Fitting a minibinder to an IrrE N-terminal-like domain

A site built mostly from strands and loops poses a mixed chemical problem. Aromatic and aliphatic side chains lie close to charged residues and backbone polar groups, and a binder has to cover the greasy surface without leaving buried polar atoms short of partners. Our example is an IrrE N-terminal-like domain-containing protein from the Parcubacteria group, and the sequence may represent just one domain of it.

Target sequence: MRKSEPHLRANVGGARNIARKLLKDAQITEVPVNLRKVLDYLKTRHDLEIWRFPFKEMDGMLVTIDGQPTIGFNPDTSWVRRRFTIAHEIGHFLMGHTCNSNENAEAEAGQFAAELLMPLAFLKVDFPNEPDLEKLSYRYIVSKEALTWHLMDCRLI

The starting minibinder has 64 residues: GIKVTYEDNPDGETPTIRIFLEDEEGEKSLVTVPAPAGLSIEEIIDVVDFAIKIHLVKKAEAQQ

Nothing here is measured in a laboratory: all structures and all effects on binding are computed.

At the outset, the binder meets the target mainly through its helix and its third strand. On the helix, F50 lies among target W51, F53, F55 and V63, D46 hydrogen-bonds to the backbone of the target loop from K56 to M58, and K58 forms a salt bridge with target E49. On the strand, V31 and V33 rest against target I65. Target residues are always labelled as such, and all others belong to the binder. Each variant is built on the best design so far, called the reference, and its substitutions are carried forward only if it improves on that design.

The first variant, P36F, E43P and I54V, is a poorer predicted binder than the starting design. On the third strand, P36 touches target S101, whereas phenylalanine finds no steady partner. In the helix, proline at 43 loses target M58, and the shorter valine at 54 loses target T70. Proline also lacks the amide hydrogen that a helix uses, so it may disturb the backbone, but the three effects cannot be separated.

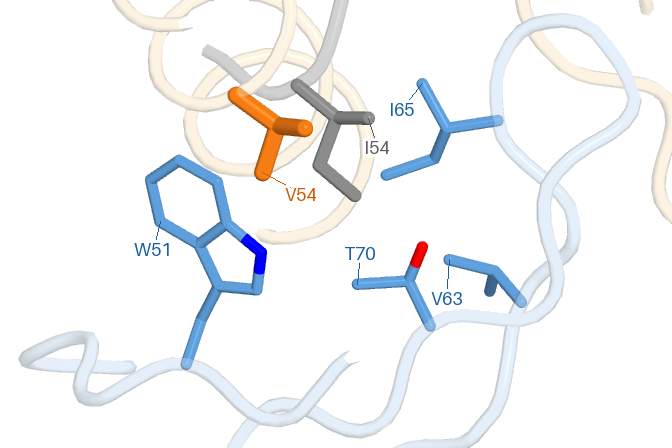
I54V is shown with the old side chain in gray, the new one in orange, and target W51, V63, I65 and T70 in blue. The close-ups each come from a single predicted structure, whose polar contacts are dashed; only those that persist from model to model count as bonds in the text.

E13Y, V31I and K53Y together give a better predicted binder, which becomes the reference. Tyrosine at helix position 53 meets target W51 and F53 as lysine does, now with a ring. The larger I31 reaches target V63 as well as I65, while loop position 13 has no steady contact either way. Nearby, S29 and the backbone of L30 gain hydrogen bonds to target D66, so closer attachment of the strand may contribute.

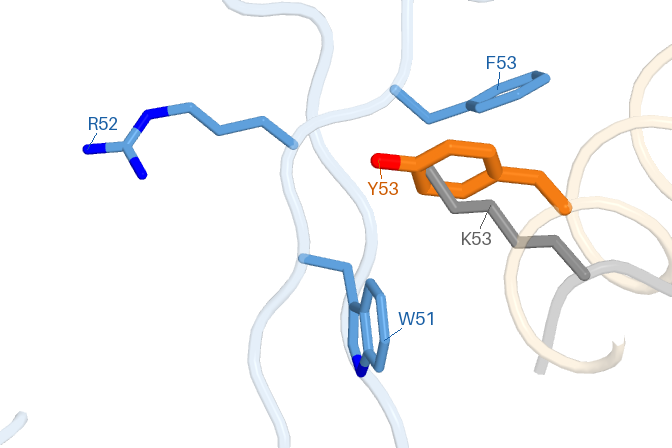
K53Y beside target W51, R52 and F53.

With I31A, D46L and F50Q, the design is a poorer predicted binder. Glutamine at 50 hydrogen-bonds to the backbone of target R52 but gives up most of the hydrophobic patch that phenylalanine covers. Leucine at 46 cannot make aspartate's hydrogen bonds to the target loop, alanine at 31 no longer reaches target V63, and the binder shifts. Placing a polar amide on a greasy patch is one plausible cost.

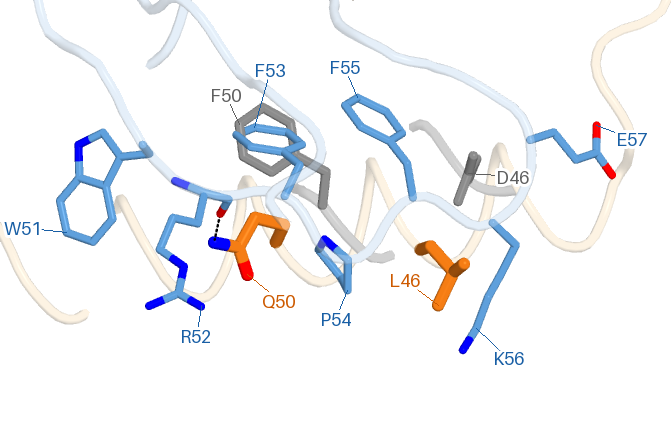
F50Q and D46L along the target stretch from W51 to E57.

The variant carrying P34E, E43K and E61R is a better predicted binder and takes over as the reference. The binder repositions, and its third strand pairs differently: the backbone of E34 bonds to that of target T64, and T32 replaces S29 and L30 as the partner of target D66. P34, which touches target T98, has no amide hydrogen to offer, so removing it may be what allows this pairing. On the helix, position 43 stays against target M58, and R61 only grazes target W51.

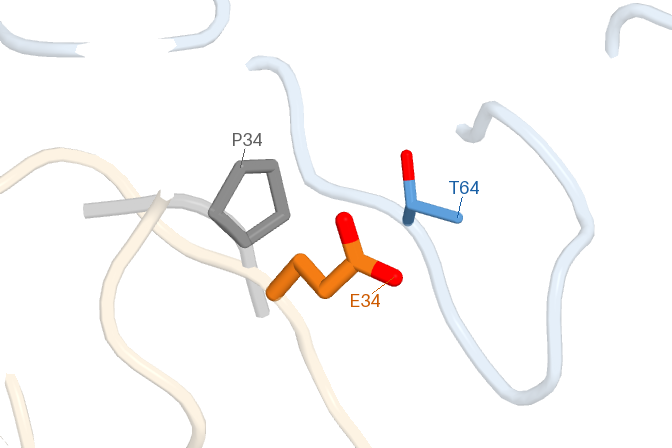
P34E beside target T64, with the old binder laid onto the new pose.

Y13I, I31Y and E34Y make a poorer predicted binder. Y34 keeps the backbone bond to target T64 and adds contact with target C99, which loop residue 13 stops brushing. Y31 leans on target D66, where isoleucine lightly touches target I65 and D66. Bulky rings may fit this strand badly, but the contacts offer no clear explanation.

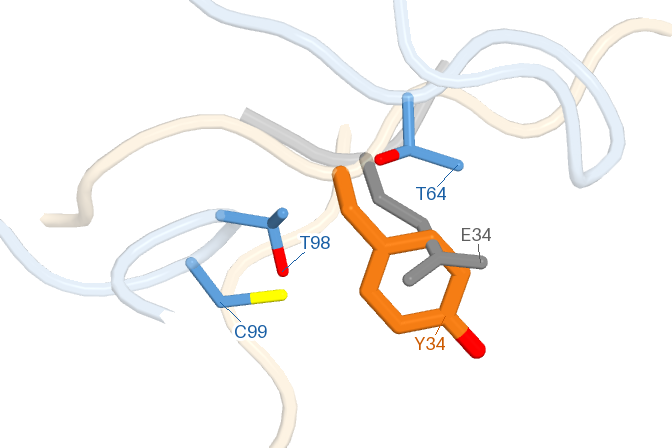
E34Y near target T64, T98 and C99.

Combining G12W, F50L and Y53E leaves predicted binding about the same. Leucine at 50 keeps target W51, F53 and F55 but loses target V63, T70 and G72. Glutamate at 53 trades packing against target W51 for a hydrogen bond to it, and loop position 12 stays marginal. Neither helix ring appears indispensable.

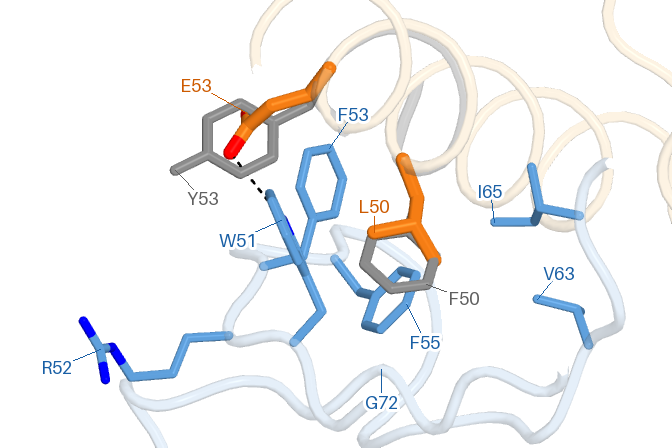
F50L and Y53E facing target W51, F53, F55 and V63.

L39V, D46G and F50M likewise yield neither a better nor a poorer predicted binder. Loop residue 39 still touches target M61, and methionine at 50 keeps target F53, F55 and G72. Glycine at 46 abandons the hydrogen bonds to the backbone of target K56 and E57. Perhaps those bonds do little more than repay the cost of stripping water from a carboxylate.

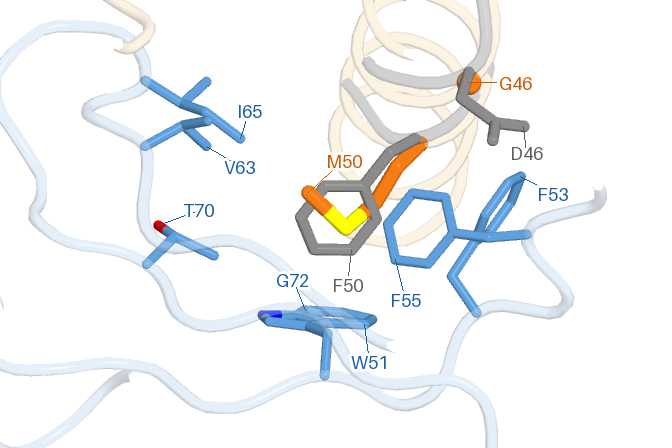
F50M and D46G with target W51, F53, F55 and G72.

K28P, D49A and V57P produce a poorer predicted binder. Position 28 has no steady contact before or after, and alanine at 49 still touches target F53. Proline at 57 loses valine's contact with target W51. With one proline entering a strand and another the helix, strain in the binder's own fold is a reasonable suspicion.

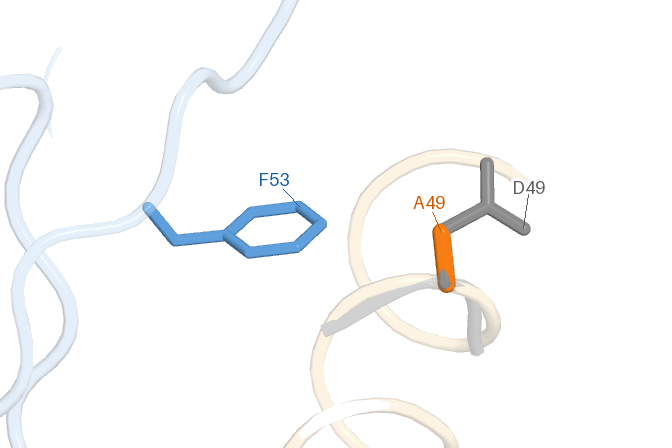
D49A next to target F53.

After L39I, F50M and V57L, the design is a comparable predicted binder. Each substitution exchanges one hydrophobic side chain for another. Position 39 keeps target M61, position 57 keeps target W51, and methionine again covers less of the patch than phenylalanine. Set against the glutamine variant, this suggests that nonpolar character matters more at 50 than exact shape.

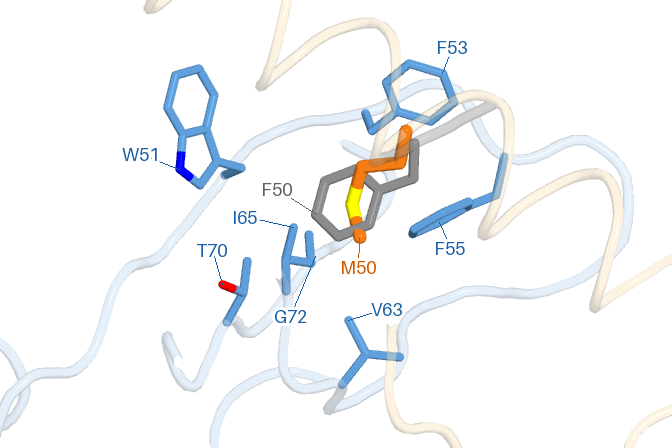
F50M among target W51, F53, F55, V63 and G72.

I31V, K43E and Y53D make little difference to predicted binding. Valine at 31 brushes the same residues as isoleucine, and position 43 lies against target M58 with either charge. Aspartate at 53 keeps target F53 but loses target W51. Since all three undo or replace substitutions adopted earlier, I31, K43 and Y53 seem dispensable in this arrangement.

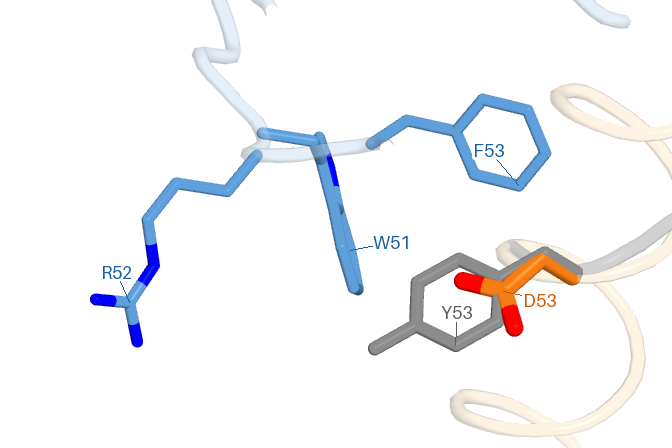
Y53D beside target W51, R52 and F53.

The variant with I31M, V33T and V57I is a far poorer predicted binder. Threonine is about the size of valine but has a hydroxyl in place of a methyl group. At 33 it hydrogen-bonds to the backbone of target T64 and gives up the packing against target V63 and I65. M31 only grazes target D66, I57 keeps target W51, and both P36 and L39 lose target M61. A polar group at 33 may unsettle the strand's nonpolar face, though it is not tested alone.

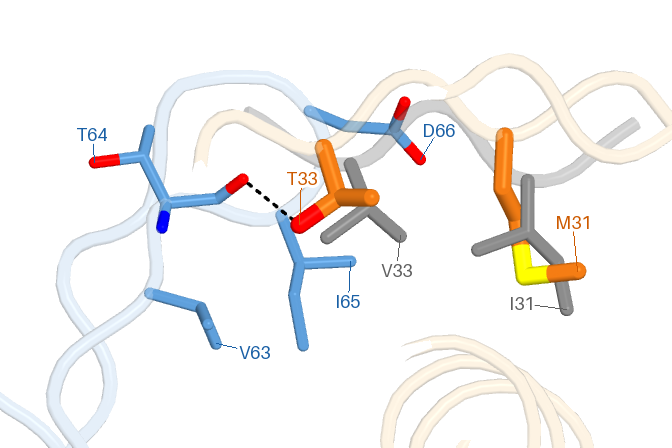
V33T and I31M along target V63, T64, I65 and D66.

I2K, P10D and P15A give a better predicted binder, and all three pass into the reference. Position 2 in the first strand and position 10 in a loop have no steady target contact before or after, while alanine at 15 in the second strand loses a faint contact with target C99. The contacts do not explain the gain, which may come from the binder's own folding.

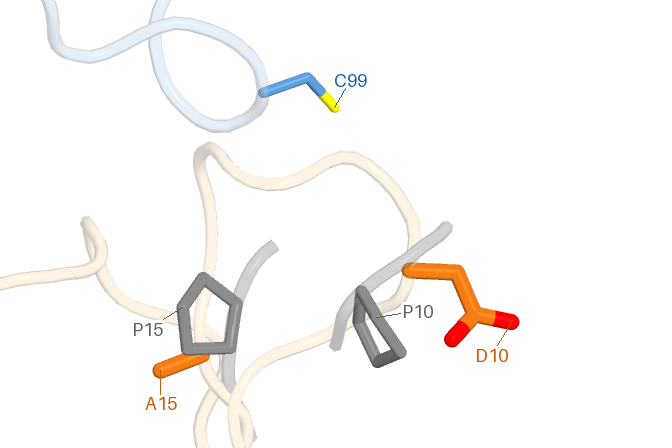
P15A and P10D shown with target C99.

With T32E, V33P and D49S, we get a much poorer predicted binder. The binder shifts, residue 32 pairs with the backbone of target T64 instead of target D66, and E34 loses its backbone bond. P33 keeps target V63 but not I65, and S49 still touches target F53. Proline probably distorts the paired strand, and a new salt bridge from D10 to target R2 does not rescue the design.

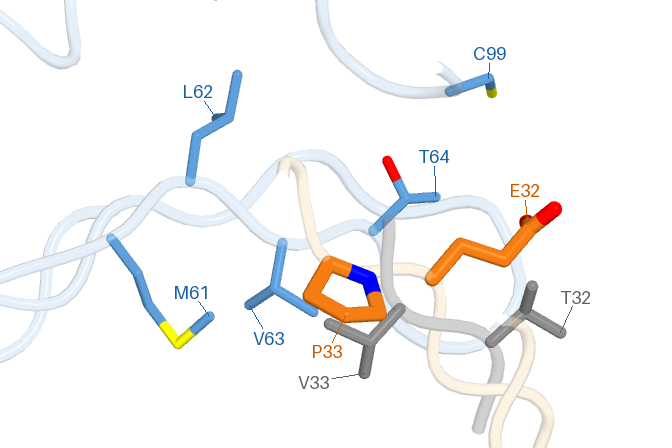
V33P and T32E near target M61 through T64, with the old binder laid onto the new pose.

Predicted binding holds roughly steady under T14L, P36T and I54V. Leucine at 14 in the second strand settles against target C99, while threonine at 36 loses target M61. Valine at 54 keeps target W51 and adds target I65, which V33 lets go. Small gains and losses may cancel.

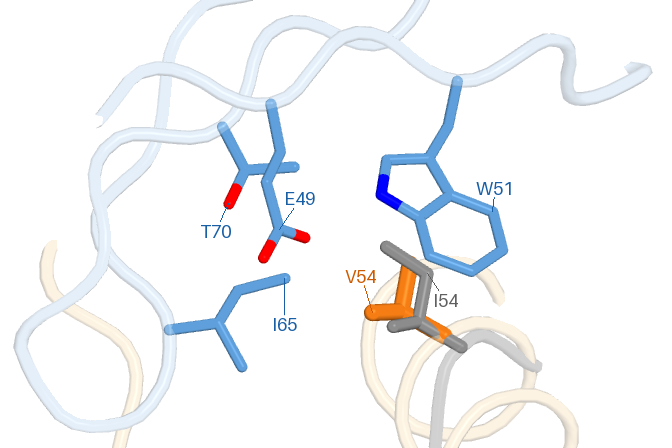
I54V with target E49, W51, I65 and T70.

I31V, T32I and I54V also give a similar predicted binder. Isoleucine at 32 keeps threonine's hydrogen bonds to target D66, which makes sense because they come from the binder's backbone and need no hydroxyl. Position 31 remains in light contact, and V54 again touches target W51 and I65.

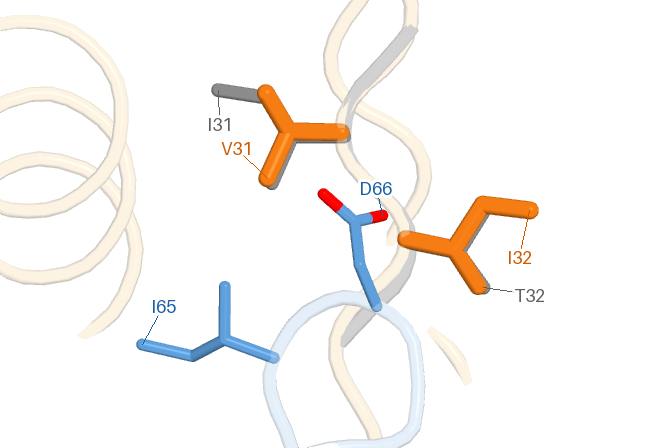
T32I and I31V beside target I65 and D66.

L39V, D46E and K58P result in a poorer predicted binder. Glutamate at 46 preserves the hydrogen bonds to the target loop but loses target M58, and V39 only skims target M61. Proline at 58 removes both the salt bridge to target E49 and the contact with target W51, and may bend the helix. Because L39V and even D46G are tolerated in an earlier variant, K58P is the likeliest cause.

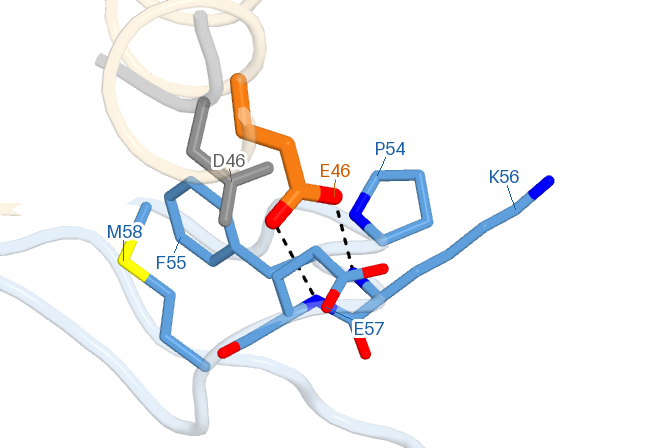
D46E against the target loop from P54 to M58.

The combination of Y13H, V33A and E34T is about as good a predicted binder as the reference. Loop residue 13 stays at the fringe, near target N102, and T34 retains the backbone bond to target T64, so glutamate seems unnecessary there. Alanine at 33 gives up most of valine's packing against target V63 and I65. Lost packing alone is therefore unlikely to explain the threonine and proline variants, for which polarity and backbone shape are better candidates.

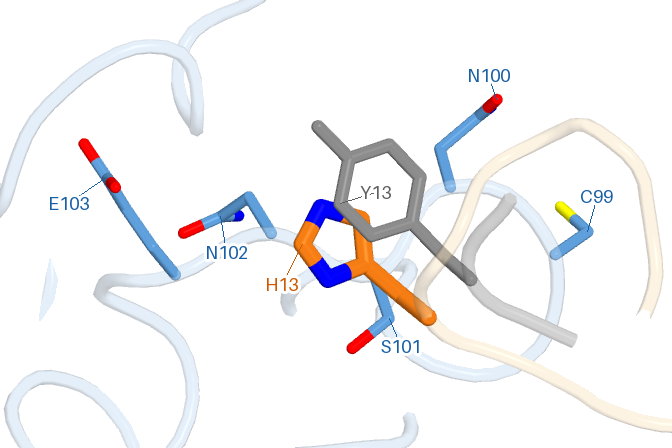
Y13H near the target stretch from C99 to E103.

P36T, F50L and I54V bring no clear change in predicted binding. This time threonine at 36 leaves target M61 for target C99 and N100, hydrogen-bonding to the latter. Leucine at 50 retains only target F53 and F55, while V54 and A51 pick up target I65. The nonpolar surface apparently can be covered in more than one way.

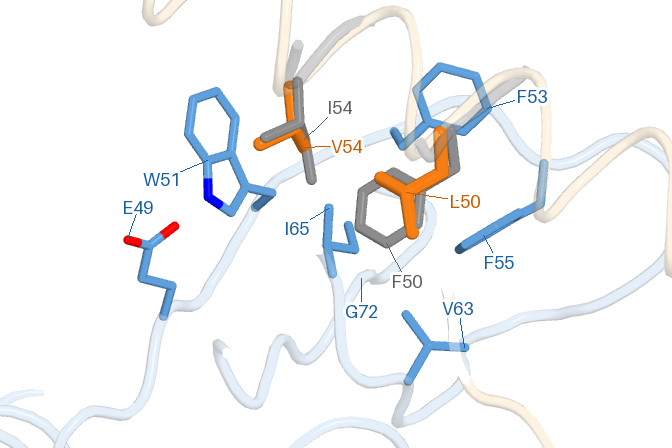
F50L and I54V facing target W51, F53, F55 and I65.

K43L, D46H and I54G make a far poorer predicted binder. Leucine at 43 still touches target M58, and histidine at 46 keeps the hydrogen bond to the backbone of target K56 but not E57. Glycine at 54 has no side chain to lay against target W51, and it tends to loosen helices. That may be the main cost, although a bulky histidine could also suit the target loop badly.

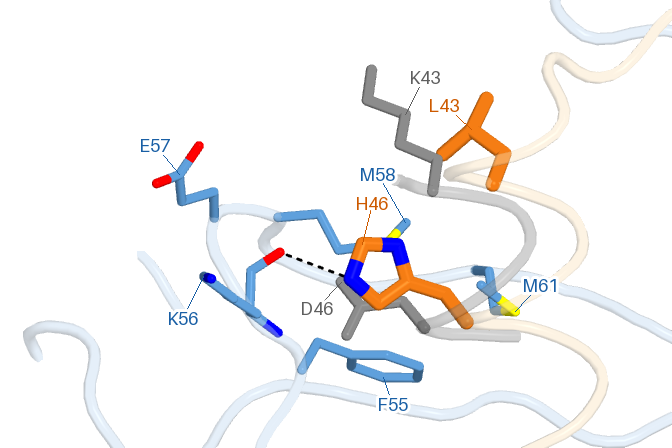
D46H and K43L with target F55, K56, E57, M58 and M61.

The best design overall is the reference established by I2K, P10D and P15A, which also carries E13Y, V31I, K53Y, P34E, E43K and E61R. It is a far better predicted binder than the starting design, and its interface is modelled with confidence.

Final sequence: GKKVTYEDNDDGYTATIRIFLEDEEGEKSLITVEAPAGLSIEKIIDVVDFAIYIHLVKKARAQQ

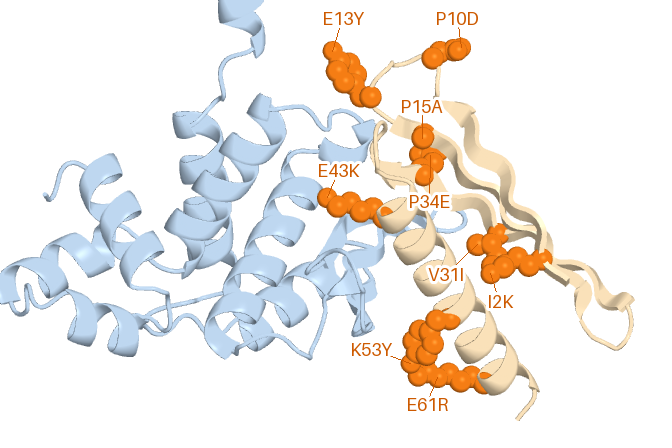
The final complex, with the target in pale blue, the binder in pale orange, and side chains that differ from the start as orange spheres.

For this target, the predictions favor a paired strand next to a helix with a nonpolar face. Binder positions 32 and 34 bond through their backbones to target D66 and T64, and each accepts more than one side chain. Between them, position 33 does best small and nonpolar, as valine or alanine, while position 31 suits valine or isoleucine.

On the helix, the predictions favor phenylalanine, leucine or methionine at 50 against target F53 and F55, aliphatic side chains at 54 and 57 against target W51, and lysine at 58 opposite target E49. Positions 43 and 53 are more permissive. Aspartate at 46 fits the backbone of the target loop, and glycine is tolerated, whereas larger residues appear there only in poorer predicted binders.

Since the substitutions come in groups, the warnings are inferences. The predictions argue against polar side chains at 33 and 50, glycine at 54, and new prolines in the helix or the pairing strand.